# Side-chain recognition between a nanobody and ribonuclease VapC

The target is ribonuclease VapC from Gammaproteobacteria.

Target sequence: MIVLDTNIIAALMLPVPNEKVIEWLDSQQHHHLYLPSIVIAEVRFGLQRMPSGQRQAAFFKQFSSLLQTLFIGRVLGFAQQEAEIYAILRAAREAQGKPMSICDAQIAAIARVHDFALATRNTKDFEGCGIRLINPFERLL

Starting nanobody, numbered sequentially rather than by an antibody scheme: QVQLVESGGGLVQAGGSLRLSCAASGFTLDSLMVYWYRQAPGKEREWVAAIWPDSDLAEYADSVKGRFTISRDNAKNTVYLQMNSLKPEDTAVYYCYVLLDRSYWGQGTQVTVSA

Here is the predicted structure of the unmutated complex.
């Protein structure tokens, strides 16, 4: 089971998708892929900030399609259990001089509560969180 | 049963034209991003063009811009790639691709451009 970070979703939505991310996706059992509600918030916020027009509308349709098909029934929330783990992870990272953003700490907490791996381009941002890390942008052997 | 089927490939002389079709069955293409890729012998698969959901907005690789046109016909559940001014370097197997509940690739259609 694998939680996807925002940069993986962004790569899947581009008209010129990242070839390594597509190859990685093809190698996965797609029902093992999960999306944090925090990632939905980040993606939709970015789309909402785009200039109004055909391109913005097309991105919203693409993301809605992914939610209704690829991720149906596999969106993970952030509730009390995640909030407690969030505090532990974020405080530990600050004590190490490697602070996390609020969104990254929330995503890490969701992944850790479920004992899922996290797929991200920025694995260094999640080191030391007790989470298995995958970088689909790098070739795996 | 979900399928993508490419057709319209063939042998053509340099400067010629071909029209490829990507027909879907078991699902509708109208709300999906649809991509064309190609793979030449001994090379990695490369992106060629994409068409946005429910629109005529399209994106092209620099190598085909101005020569290729992607379009959709939602009534026929089909996406087209019109290829004009073909060059020998356009020789490849052409694939259509969509991401729905998983990745779907067509079987491919061969395009061969002779000098």
């Amino acid at each position: 089971m694998i939680v996807l970070d925002t940069n993986i979703i962004a790569a899947l939505m581009l008209p010129v998708p990242n070839e390594k991310v597509i190859e990685w996706l093809d190698s996965q059992q797609h029902h093992h892929l999960y999306l944090p509600s925090i990632v939905i918030a980040e993606v939709r916020f970015g789309l909402q900030r785009m200039p109004s027009g055909q391109r913005q509308a097309a991105f919203f349709k693409q993301f809605s399609s992914l939610l209704q098909t690829l991720f149906i029934g596999r969106v993970l929330g952030f509730a009390q259990q995640e909030a407690e783990i969030y505090a532990i992870l974020r405080a530990a990272r600050e004590a190490q001089g490697k602070p996390m953003s609020i969104c990254d700490a929330q995503i890490a907490a969701i992944a850790r509560v479920h004992d899922f791996a996290l797929a991200t381009r920025n694995t260094k941002d999640f080191e030391g969180c007790g989470i298995r890390l995958i970088n689909p942008f790098e070739r795996l052997l | 049963q979900v399928q993508l089927v490419e057709s319209g490939g063939g042998l053509v002389q340099a400067g010629g034209s071909l029209r490829l079709s990507c027909a879907a069955s078991g699902f509708t293409l109208d709300s999906l991003m649809v991509y064309w890729y190609r793979q030449a012998p001994g090379k990695e698969r490369e992106w060629v063009a994409a068409i946005w959901p429910d629109s005529d907005l399209a994106e092209y690789a620099d190598s085909v811009k101005g020569r290729f046109t992607i379009s959709r016909d939602n009534a026929k559940n089909t996406v087209y790639l019109q290829m004009n001014s073909l060059k020998p370097e356009d020789t490849a197997v052409y694939y259509c691709y969509v991401l729905l509940d998983r990745s779907y690739w067509g079987q491919g259609t061969q395009v061969t451009v002779s000098a």

All structures and binding effects described here come from computation, and none has been measured.

## Aromatic positions in CDR3 and CDR2

The first mutant carries Y97N in the binder's CDR3, and the modelled interface deteriorates. The tyrosine rests against I22, in a helix of the target, whereas asparagine finds no lasting partner. A short, polar amide is probably a poor substitute for a ring beside this aliphatic side chain, and a new contact between binder Y37 and target P17 does not compensate. The starting design remains the reference, the best design so far, on which each new mutant is built.

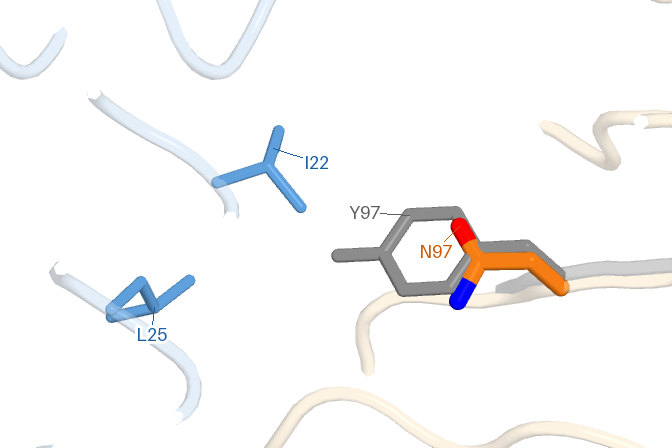
Y97N beside target I22 and L25, with the old side chain in gray, the new one in orange and target residues in blue. Here and below, any dashes link polar atoms that lie close in one sampled model; some don't hold up in repeat predictions, and the text doesn't count them.

With W52Y in CDR2, predicted binding is improved. Tryptophan lies against target P15, A58 and F59. Tyrosine keeps those contacts and also reaches target R55, touching it and forming a hydrogen bond. The site appears to suit a ring that covers nonpolar surface while presenting a polar edge to the arginine. This mutant becomes the reference.

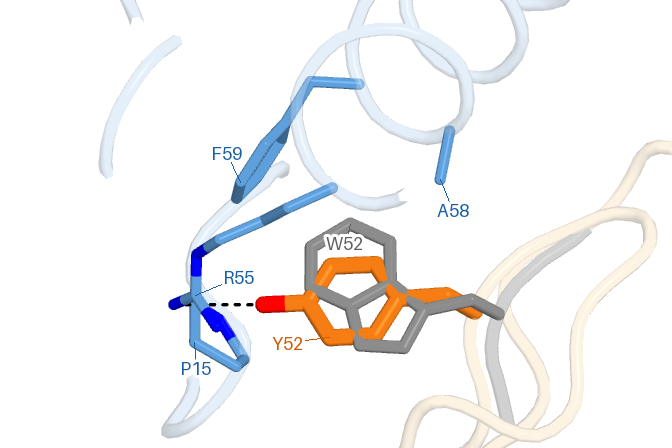
W52Y with target P15, R55, A58 and F59.

## CDR1 and CDR3 along the target helices

Pairing S31G in CDR1 with D101S in CDR3 leaves predicted binding essentially unchanged. Binder S31 leans on target K61, and binder D101 on target T69. Their replacements only graze these residues and their surroundings. Since both contacts fade at no evident cost, they are probably peripheral. Neither mutation is retained.

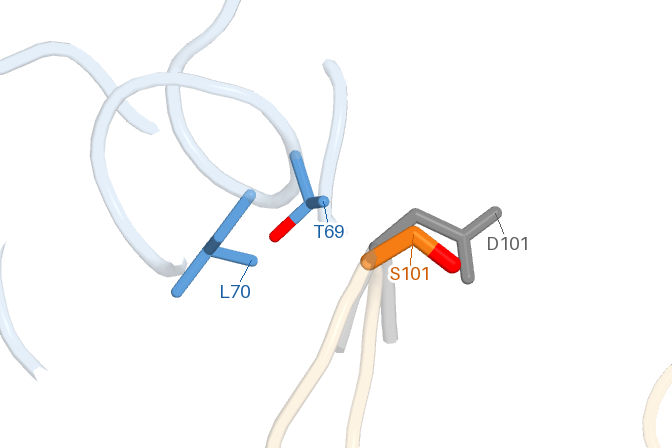
D101S near target T69 and L70.

The combination of L32F in CDR1 and L99S in CDR3 is computed to be strongly unfavorable. In the reference, binder L32 only brushes target Q62 and S65, while binder L99 sits in a hydrophobic patch formed by target L12, L25, L66 and L70. The mutant cannot be placed reliably on the target, so its contacts are unknown. Serine would leave the leucine patch poorly covered, but the larger ring at position 32 could also disturb the fit, and the effects cannot be separated. Both mutations are discarded.

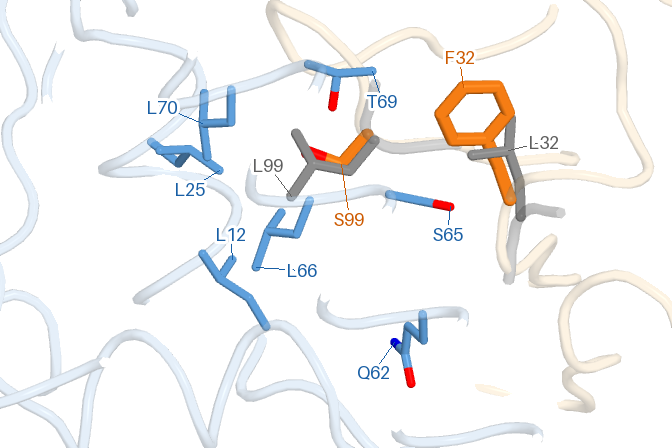
L99S and L32F with target L12, L25, Q62, S65, L66, T69 and L70.

The modelled interface improves with M33F in CDR1. The methionine's only steady contribution is a backbone hydrogen bond to target Q62, whereas phenylalanine lays its ring against target A58, F59 and Q62. That bond is lost, along with contacts from binder P53 and D54 to target K61 and from binder W47 to target P17. Better coverage of the helix face by a flat, hydrophobic side chain seems to outweigh these losses. M33F joins W52Y in the reference.

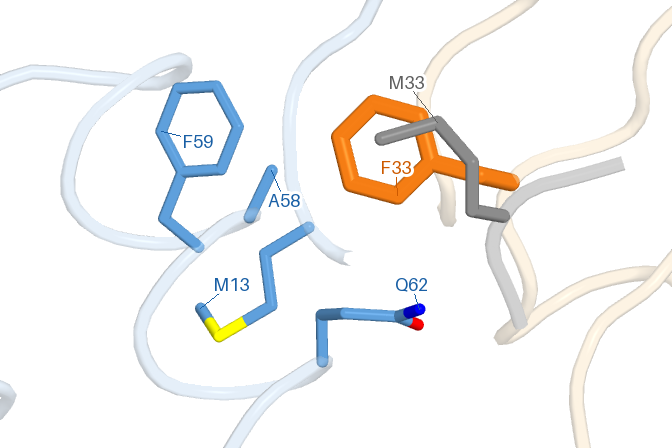
M33F with target M13, A58, F59 and Q62.

R102L, in CDR3, reduces predicted binding. Here the arginine makes only glancing contact with target H30, and leucine settles more closely against it, so the contacts do not explain the result. A charged side chain may simply suit this position better than a hydrophobic one. The arginine stays.

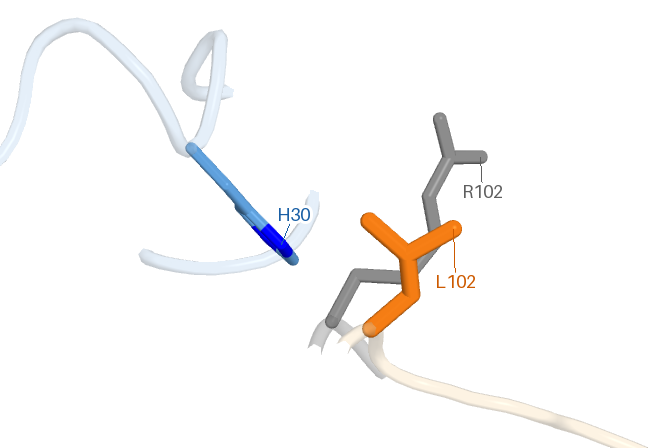
R102L beside target H30.

Shortening a CDR3 side chain through L100A is computed to be favorable. Leucine and alanine both hydrogen-bond to target T69 through the backbone, an interaction that needs no large side chain. The differences appear elsewhere: binder F33 gives up target A58, gains P15 and forms the backbone bond to Q62, while binder A50 also meets target P15. Less bulk at position 100 may let the whole nanobody seat itself better. The reference now includes L100A.

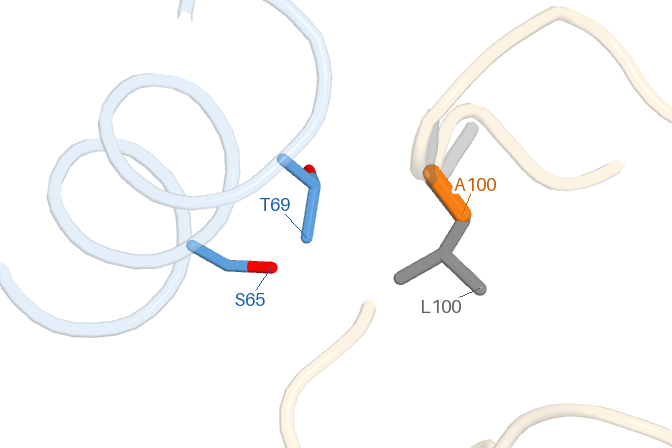
L100A near target S65 and T69.

## The CDR2 and CDR3 loops

When CDR2 receives S55V, the modelled interface deteriorates. Neither serine nor valine maintains contact with the target, so the effect is presumably indirect, perhaps because a β-branched residue fits the loop poorly. Binder F33 returns to target A58, losing P15 and its backbone bond to Q62, and binder S31 parts from target K61. Serine is kept.

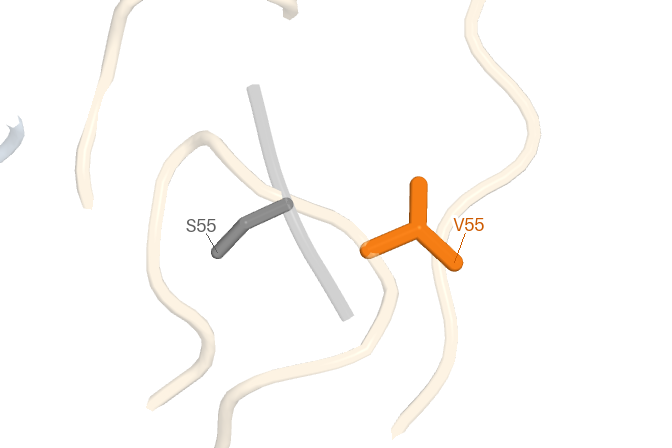
S55V, with the old binder laid onto the new pose and no target residue close enough to be drawn.

For A100V in CDR3, predicted binding is reduced. The backbone bond to target T69 survives, but valine adds no contact of its own, and binder F33 and S31 shift just as they do with S55V. Together with the leucine result, this suggests that bulk at position 100 hinders the fit at a distance. Alanine remains in the reference.

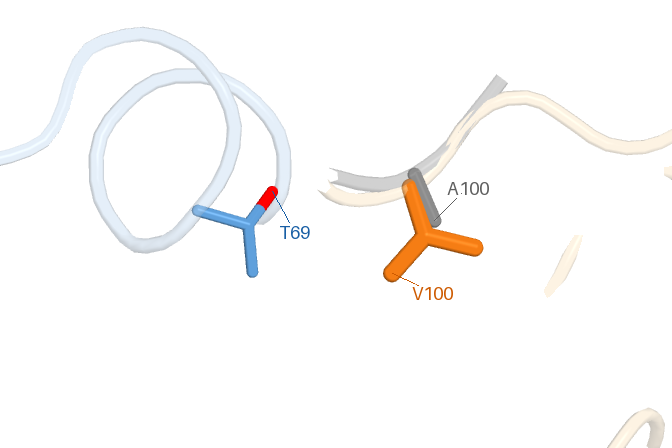
A100V beside target T69.

Introducing D54G in CDR2 together with L99V in CDR3 improves the modelled interface. Glycine surrenders the aspartate's salt bridge to target K61, but binder D30 takes over as the lysine's partner. Valine stays against target L25 and L66, though it no longer reaches L12 or L70. Meanwhile, binder Y37 exchanges simple contact with target E19 for a hydrogen bond, and binder P53 meets target Q62. The smaller residues may permit a useful readjustment, although neither can be credited alone. Both enter the reference.

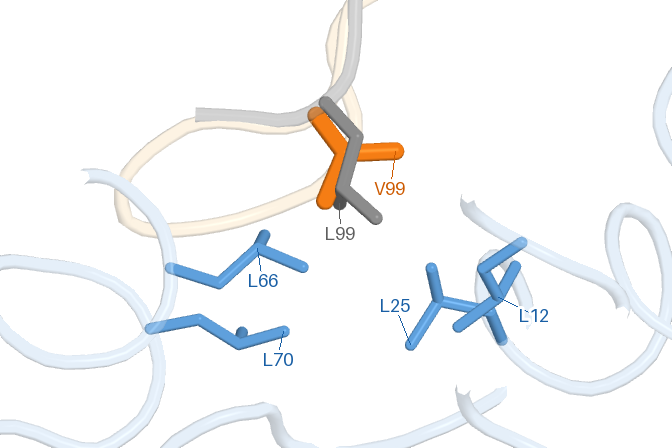
L99V with target L12, L25, L66 and L70.

A mutant bearing Y52L in CDR2 and A100L in CDR3 is computed to be unfavorable. Leucine at 52 still touches target P15, R55 and A58 but misses F59. Leucine at 100 preserves the backbone bonds to target T69 and L70 and adds side-chain contact with T69. Despite small gains elsewhere, binder W47 loses its hold on target P15, and binder Y37 its hydrogen bond to target E19. Either the missing ring or the restored bulk could be responsible, the latter agreeing with earlier results at position 100. The reference stands.

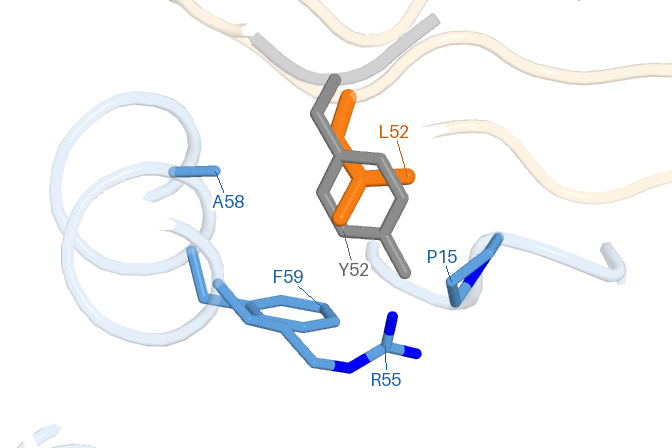
Y52L with target P15, R55, A58 and F59.

Predicted binding is about the same after V99W in CDR3. Where valine touches target L25 and L66, tryptophan spreads over L12, I22, L25 and L70 and hydrogen-bonds to D26. New bonds also link binder S31 to target S65 and binder S103 to target D26. However, those from binder F33 to target Q62 and from binder Y37 to target E19 disappear. The patch seems to accommodate a large hydrophobic residue, with gains and losses roughly cancelling. Valine is retained.

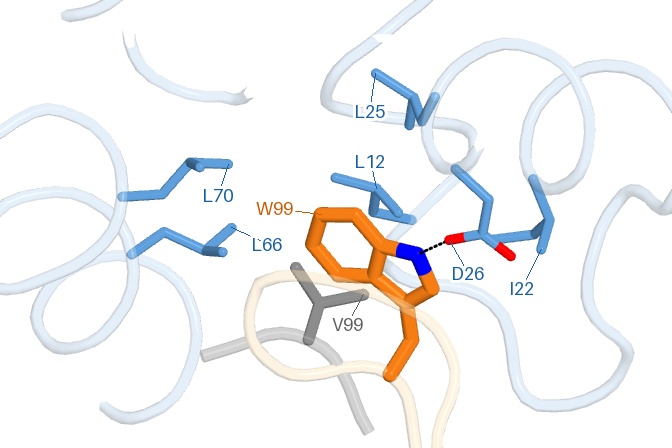
V99W with target L12, I22, L25, D26, L66 and L70.

## Around target P15 and T69

Y52K, in CDR2, sharply reduces predicted binding. The tyrosine fits among target P15, R55, A58 and F59, whereas the lysine mutant yields no dependable model of the complex. Lysine would remove the ring and bring a positive charge to a largely nonpolar site beside an arginine, which plausibly accounts for the loss. Tyrosine stays.

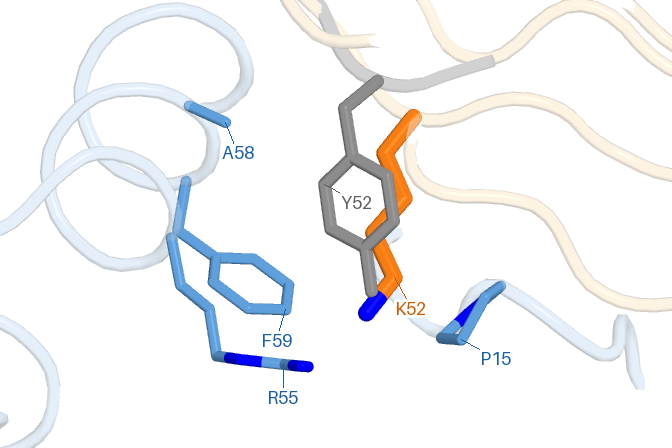
Y52K with target P15, R55, A58 and F59.

With A100G in CDR3, the modelled interface neither improves nor deteriorates appreciably. Glycine keeps the backbone bond to target T69, although the main-chain bond to target L70 lapses and binder V99 leaves target L66. This tolerance supports the idea that position 100 works mainly through its backbone. The reference keeps alanine.

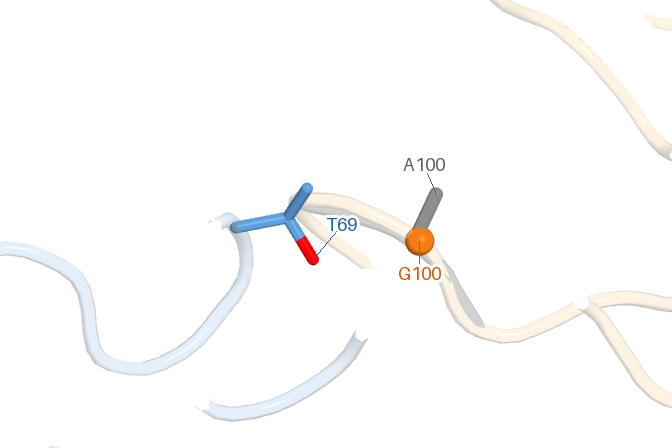
A100G beside target T69.

The CDR1 mutation F33R is computed to be highly unfavorable. Phenylalanine contacts target P15, F59 and Q62. Arginine still touches P15 and Q62 and hydrogen-bonds to the target backbone at M13, L14 and P15, but it loses F59 and the backbone bond to Q62. Neighboring binder Y35 also loses its bond to target L14 and its contact with P15. The new bonds probably cannot repay the cost of burying a charge and displacing these interactions. Phenylalanine is kept.

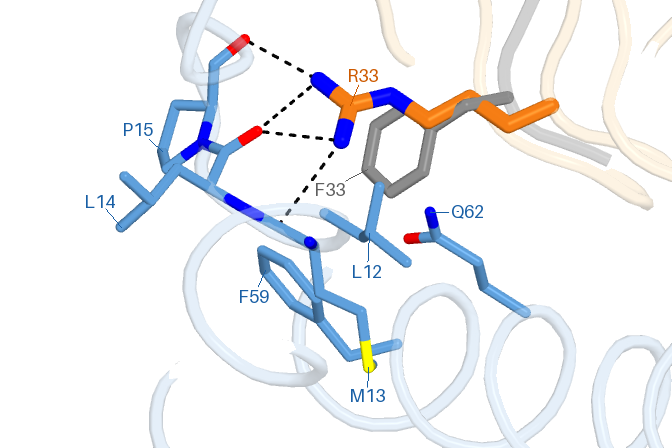
F33R with target L12, M13, L14, P15, F59 and Q62.

## The complete interface

The best design overall carries M33F, W52Y, D54G, L99V and L100A. Its interface is modelled with confidence, and its predicted binding is greatly improved over that of the starting nanobody.

Final sequence: QVQLVESGGGLVQAGGSLRLSCAASGFTLDSLFVYWYRQAPGKEREWVAAIYPGSDLAEYADSVKGRFTISRDNAKNTVYLQMNSLKPEDTAVYYCYVVADRSYWGQGTQVTVSA

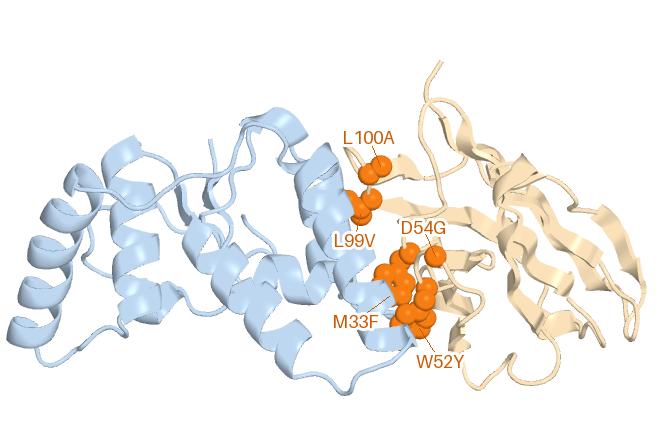
The final complex, with the target in pale blue, the binder in pale orange and side chains that differ from the start as orange spheres.

The predictions favor aromatic coverage of target P15 and F59, supplied by binder F33 and Y52 and supported at P15 by binder Y35 and W47. In CDR3, they favor tyrosine at 97 against target I22 and a hydrophobic residue at 99 against the leucine patch, where valine suffices and tryptophan adds no net benefit. Position 100 is best kept small, as alanine or glycine, with its backbone bonded to target T69.

Polar contacts complete the modelled interface, although their individual contributions are untested. Binder D30 and E59 form salt bridges with target K61 and R55, respectively, binder Y37 bonds to target E19, and binder S103 and W105 bond to target D26.

The predictions disfavor positive charge at binder positions 33 and 52, asparagine at 97, valine or leucine at 100, valine at 55, leucine at 102, and serine at 99 combined with phenylalanine at 32. On this target, an added contact is expected to help only if the rest of the interface stays well seated.